Biochemist: How does a small protein grip helices that mix greasy side chains with so many charged ones? It has to cover the hydrocarbon without stranding the charges. Our target is a ParD family antitoxin from Acidobacteriaceae.

Target sequence: MNVSLTPELEKFVEESVASGRFASASEVVRYALRAEKEHEEWVSFARRKVVEGLEAAARGDVIDGEESIARLRHIVAKKKRRTA

Starting minibinder: SDDEFIIRQVFPAEDDPDGLILEGTVTAVRKIEDISVDEIVKAVPEVMDGPLRIESDADIDRLLEIARKVAKRLGVSLERIVAFLENVQ

Folding the sequences together gives this model.
Amino acid sequence: MNVSLTPELEKFVEESVASGRFASASEVVRYALRAEKEHEEWVSFARRKVVEGLEAAARGDVIDGEESIARLRHIVAKKKRRTA
Amino acid sequence: SDDEFIIRQVFPAEDDPDGLILEGTVTAVRKIEDISVDEIVKAVPEVMDGPLRIESDADIDRLLEIARKVAKRLGVSLERIVAFLENVQ
Repeated sequence: MNVSLTPELEKFVEESVASGRFASASEVVRYALRAEKEHEEWVSFARRKVVEGLEAAARGDVIDGEESIARLRHIVAKKKRRTA
Repeated sequence: SDDEFIIRQVFPAEDDPDGLILEGTVTAVRKIEDISVDEIVKAVPEVMDGPLRIESDADIDRLLEIARKVAKRLGVSLERIVAFLENVQ
């Protein structure tokens, strides 16, 4: 596989190596591709969870939003006591 | 409020053997029908980089701030978004 970069992206890659954040141009590209792949996985996951939520709403599986937050705070308080 | 809320099981964190910290609920939002799934899915990644792990009160405060940003971006009330984001984490 062969890849060419635009002059703008080449400059960005060069600057990223010069800044010391990356050891090579290859590391910059690999990091960027991994970041894009992880972003796509996150979007796919988020879409699935959104659909699940809408399906639950269609079934009437709902509670009050303030009660939901209170339950989260209770769970967090309980976990904090266990780990403290 | 009289608004309907979505109940949805939040998956437990993979590294939490009890699985209790992420078992939340979904709150239904009555006006969600005016917003497509694609619009909601697009707005969420713009304000968060991945699932939100809820381990402290600060994490809950962060969830509410994210919900406020999503609600503003989508033009809907905050109450409609909060429980929705619990289920995206």

Structural biologist: The structures are computed, and every effect on binding is a judgment from a model's assessment of the interface, not a measurement. Each variant changes the binder and is compared with the current lead, initially this starting design.

Biochemist: What does V41Q do?

Structural biologist: It is predicted to destabilize the complex. V41, in the binder's first helix, rests against the target's R47 and V50. With glutamine, the model cannot place the binder reliably. Perhaps a neutral amide gives up compact hydrophobic contact without offering anything in return.

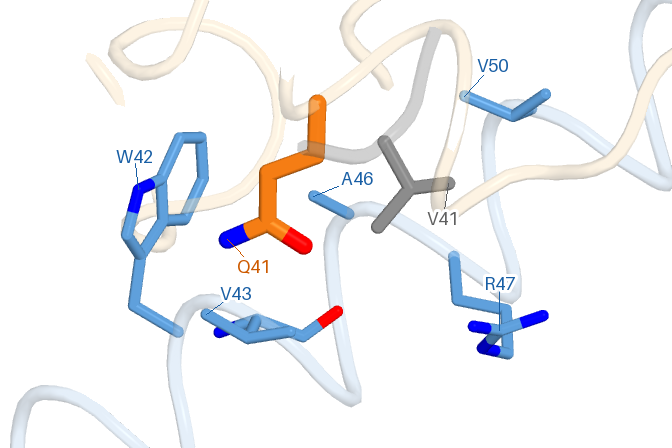
V41Q overlaid on the earlier pose near target W42, V43, A46, R47 and V50, with the old side chain gray, the new orange and the target's residues blue. These views use one predicted model apiece and draw its polar contacts as dashes; the text goes by what most predictions agree on, which may be fewer bonds.

Biochemist: And F5W?

Structural biologist: It performs about the same in silico. Either ring, on the first strand, only grazes target V62, so the extra bulk seems to find little use. Binder D16 loses its salt bridge to target K79 without evident cost.

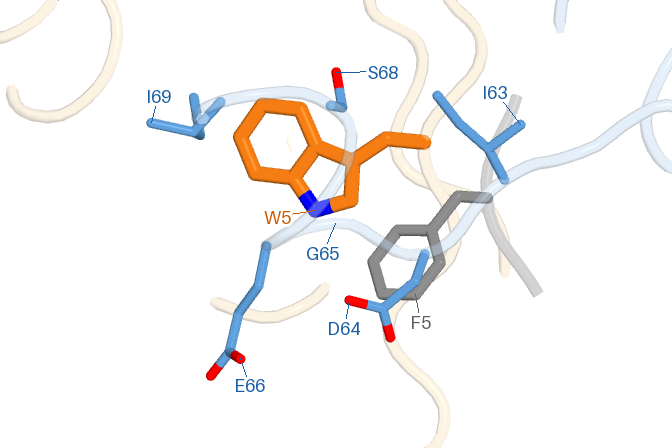
F5W with target I63, D64, G65, E66, S68 and I69.

Biochemist: What about F5E/V88A?

Structural biologist: That variant is expected to be a weaker binder. Beforehand, F5 merely brushes target V62, and V88, in the binder's tail, has no lasting partner. Afterwards the docking is uncertain, so contacts cannot explain the loss.

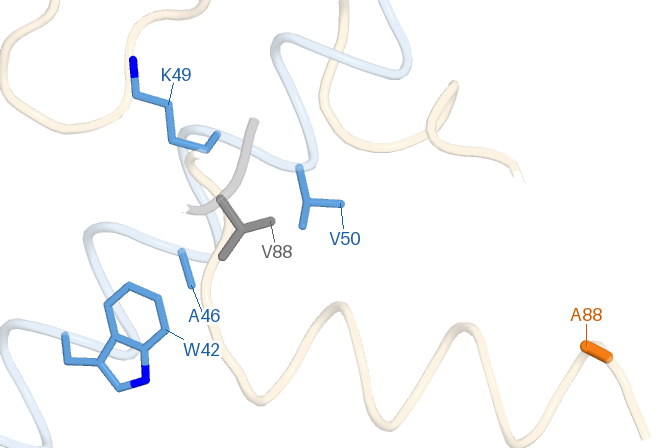
V88A overlaid on the earlier pose near target W42, A46, K49 and V50.

Biochemist: And V88A alone?

Structural biologist: Predicted stability is essentially unchanged, though this pose is also unreliable. The valine has no steady target contact to lose. That tentatively points to F5E, or the combination, as the source of the paired variant's loss.

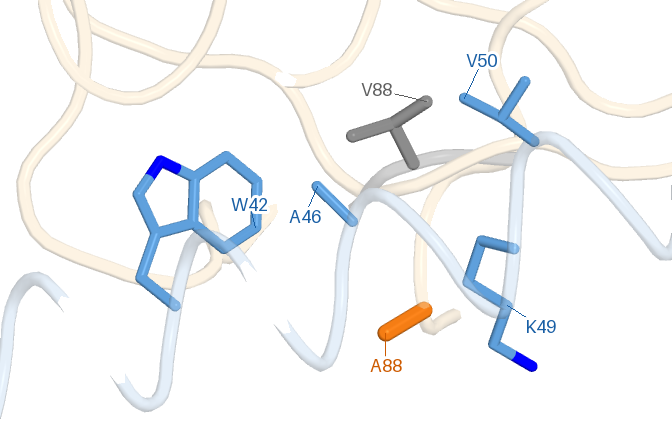
V88A alone, overlaid on the earlier pose near target W42, A46, K49 and V50.

Biochemist: How does I7V/D38E fare?

Structural biologist: It ties with the current lead in silico. Strand position 7 has no consistent partner either way, and in the first helix glutamate keeps aspartate's salt bridge to target R47. Elsewhere, binder V37 gains target L54, while binder F11 and D16 lose target F45 and K79, respectively.

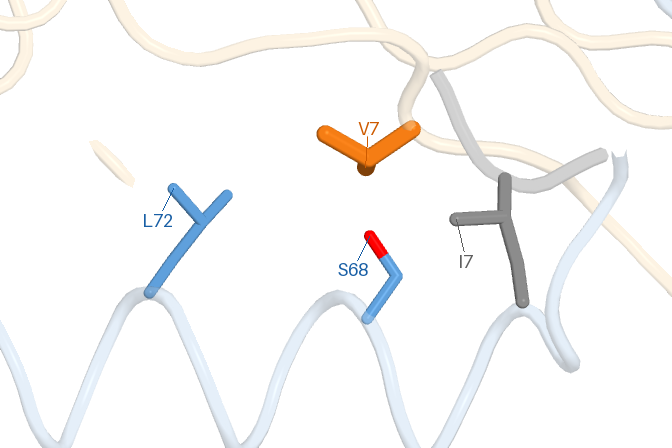
I7V with target S68 and L72.

Biochemist: What happens with P45V?

Structural biologist: It is predicted to stabilize the complex greatly, and becomes the current lead. Both residues sit in the first helix against target W42 and V43, but the pose shifts and binder F11 leaves target F45. The partners alone don't explain the gain. Valine restores the backbone NH that proline lacks, so it may regularize the helix while staying small enough to fit.

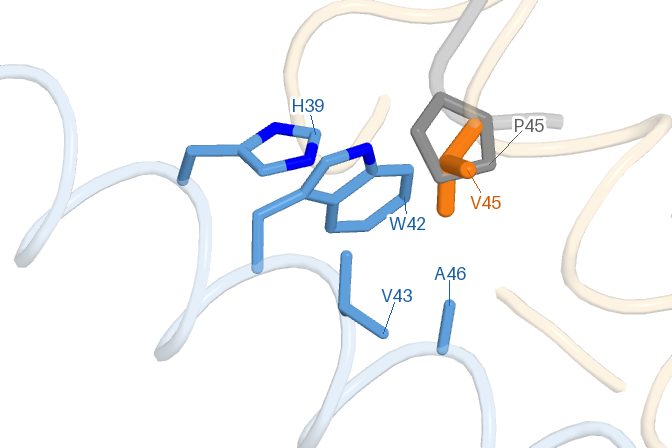
P45V with target H39, W42, V43 and A46.

Biochemist: And F84L?

Structural biologist: No real change in binding is expected. On the fourth strand, phenylalanine covers target V50, G53 and L54, whereas leucine reaches only G53. Binder I32 picks up L54, which may compensate.

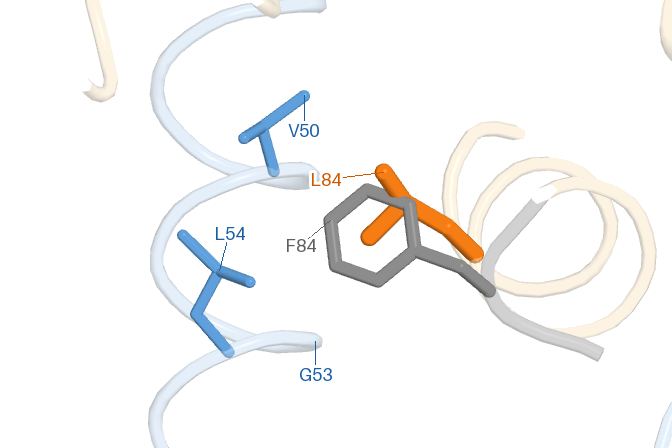
F84L with target V50, G53 and L54.

Biochemist: What does I60L do?

Structural biologist: It matches the current lead in silico. This second-helix side chain keeps target L72 and R73 but lets go of I69, and binder D57 loses its salt bridge to R73. Either branched hydrocarbon appears acceptable.

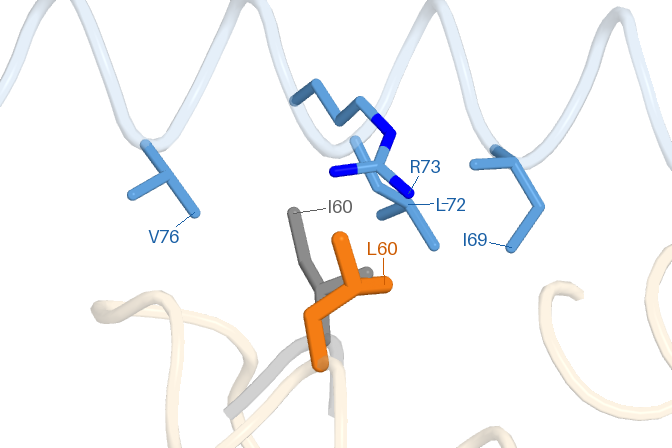
I60L with target I69, L72, R73 and V76.

Biochemist: How about V45Y?

Structural biologist: A much weaker binder is expected. Valine nestles against target W42 and V43, while tyrosine leaves the model with no dependable arrangement. Tyrosine also has a backbone NH, so the likelier trouble is a ring too large for this spot.

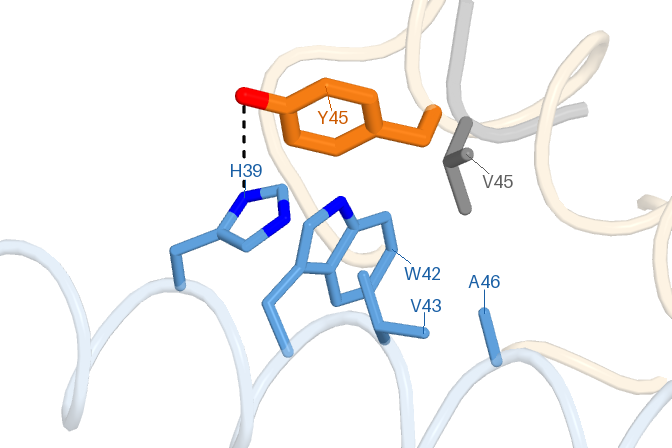
V45Y with target H39, W42, V43 and A46.

Biochemist: What comes of L20D/A83V?

Structural biologist: The pair outperforms in silico and takes over as the current lead, retaining V45. Loop residue L20 has no stable partner, but D20 makes a backbone-mediated hydrogen bond with target K79. On the fourth strand, A83 skims target I63, D64, G65 and S68, whereas V83 holds no steady contact here. The pose also moves, and neither swap can be credited separately.

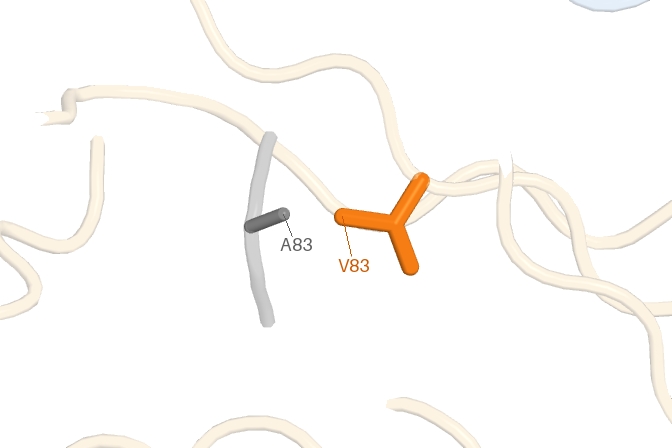
A83V, with no target residue close enough to be drawn.

Biochemist: And I7S/I40W?

Structural biologist: Predicted stability stays about level. Position 7 still lacks a regular partner. In the first helix, tryptophan lies against target V50 and L54 just as isoleucine does, though in a shifted pose. That patch seems to accommodate a bigger hydrophobic group without rewarding it.

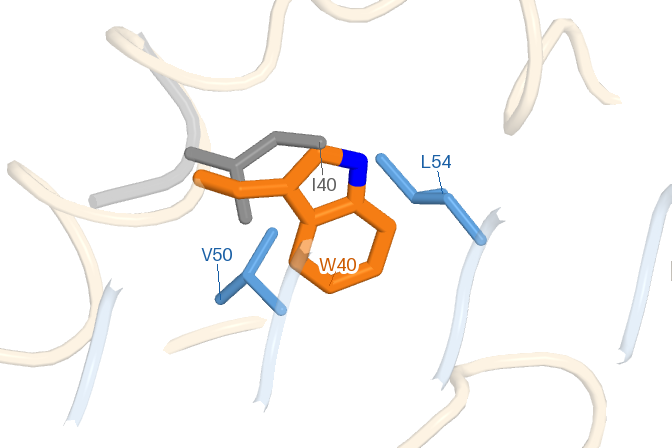
I40W with target V50 and L54.

Biochemist: What about D18T/D57L?

Structural biologist: In silico, it neither outperforms nor underperforms. Loop position 18 stays unengaged. In the second helix, D57's salt bridges to target R73 and K80 give way to leucine packing against R73 and V76, plausibly an even trade, since arginine has a hydrocarbon stem. Binder E86 also comes near the like-charged target E52.

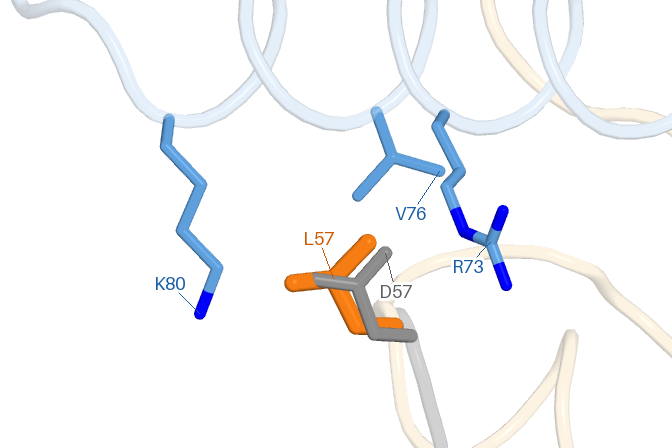
D57L with target R73, V76 and K80.

Biochemist: How does T25I compare?

Structural biologist: Binding is expected to be similar. On the second strand, threonine touches target K49, and isoleucine adds W42 and A46. However, the pose shifts and binder D57 loses its salt bridge to target K80, possibly offsetting the wider coverage.

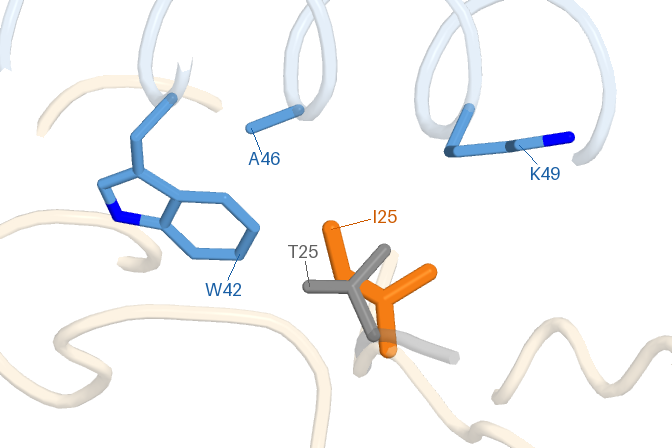
T25I with target W42, A46 and K49.

Biochemist: And R8L/F84R?

Structural biologist: Together they are predicted to stabilize the complex, making this the current lead. On the first strand, R8 grazes target S68, while L8 lightly meets I69 and L72. Position 84, by now against target A56, keeps that contact as arginine and adds a salt bridge to E52, despite the like-charged R59 nearby.

The binder also resettles. Its Q9 hydrogen-bonds to the backbone of target K49 and G53, and its F5 meets target A57, while its D57 loses target K80 and its I60 loses target I69. The new polar contacts may help, but neither swap is tested alone.

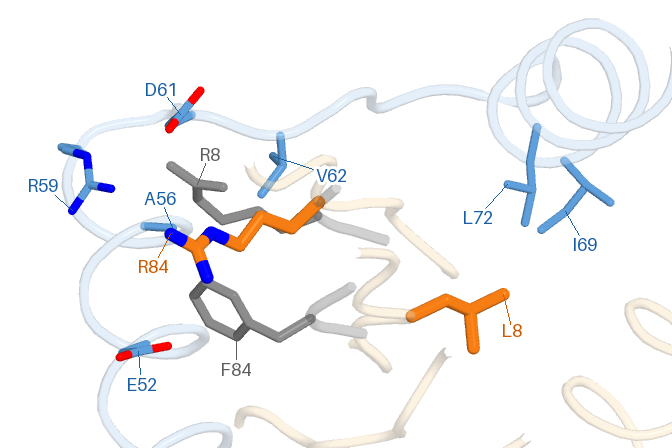
R8L/F84R with target E52, A56, R59, D61, V62, I69 and L72.

Biochemist: What does V29S/V41E do?

Structural biologist: It draws level in silico. Second-strand position 29 only brushes target L54 either way. E41 gives up target V50 but lies against V43 and R47, forming a salt bridge with the latter. That charge pairing might supply what glutamine cannot, although the background differs and V29S comes along. Binder I7 and V37 also gain target L54 and R47, respectively.

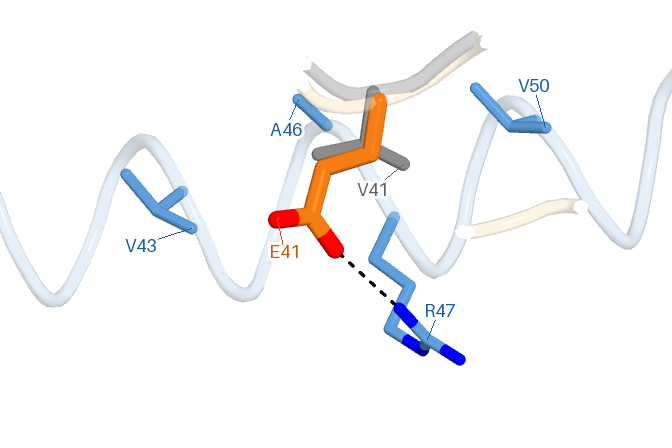
V41E with target V43, A46, R47 and V50.

Biochemist: And F11Q/D57Y?

Structural biologist: The complex is predicted to be about as stable. On the first strand, Q11 keeps target K49 but loses F45. Y57 rests against target R73 and A77, giving up aspartate's salt bridge and backbone hydrogen bond with R73. Binder Q9 trades its hydrogen bonds for packing against target K49, binder R84 gains target V62, and binder I54 loses target V76. These exchanges may roughly cancel.

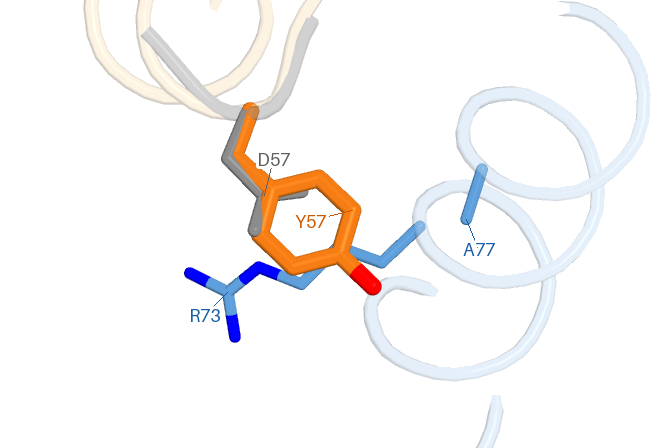
D57Y with target R73 and A77.

Biochemist: Which design comes out best overall?

Structural biologist: The one carrying R8L/L20D/P45V/A83V/F84R. It is expected to be a far stronger binder than the start, and its interface is modelled with confidence.

Final sequence: SDDEFIILQVFPAEDDPDGDILEGTVTAVRKIEDISVDEIVKAVVEVMDGPLRIESDADIDRLLEIARKVAKRLGVSLERIVVRLENVQ

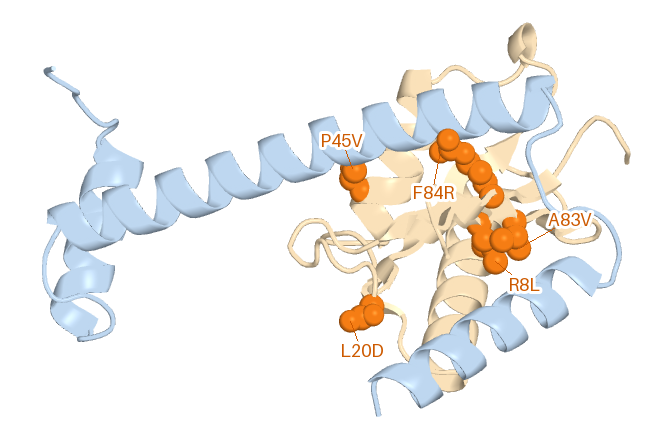
The final complex, with the target pale blue, the binder pale orange and the side chains that differ from the start as orange spheres.

Biochemist: So what does this target want from a binder?

Structural biologist: The predictions favor hydrophobic coverage of two helical faces, edged with complementary charges. Binder I40, V41, V44, V45, M48 and P51 cover the face bearing target W42, V43, F45, V50 and L54, with an acid at binder 38 meeting target R47. Position 45 is the clearest preference: compact valine, rather than proline or bulky tyrosine.

On the other face, binder I60 and L64 supply aliphatic chains for target I69, L72 and V76, while binder D57 and D61 pair with target R73. Position 57 also tolerates leucine or tyrosine in paired swaps.

The fourth strand follows the loop between those helices. In the final model, binder V83 makes a backbone hydrogen bond with target I63 and touches S68 and L72, while binder R80 and R84 pair with target D64 and E52. Valine at 83 is favored together with aspartate at 20, and arginine at 84 together with leucine at 8.

The predictions also argue against glutamine at 41 and, less certainly, glutamate at 5. Extra bulk at 5 or 40 brings no evident benefit, so they favor side chains that fit their patch over those that simply offer more surface.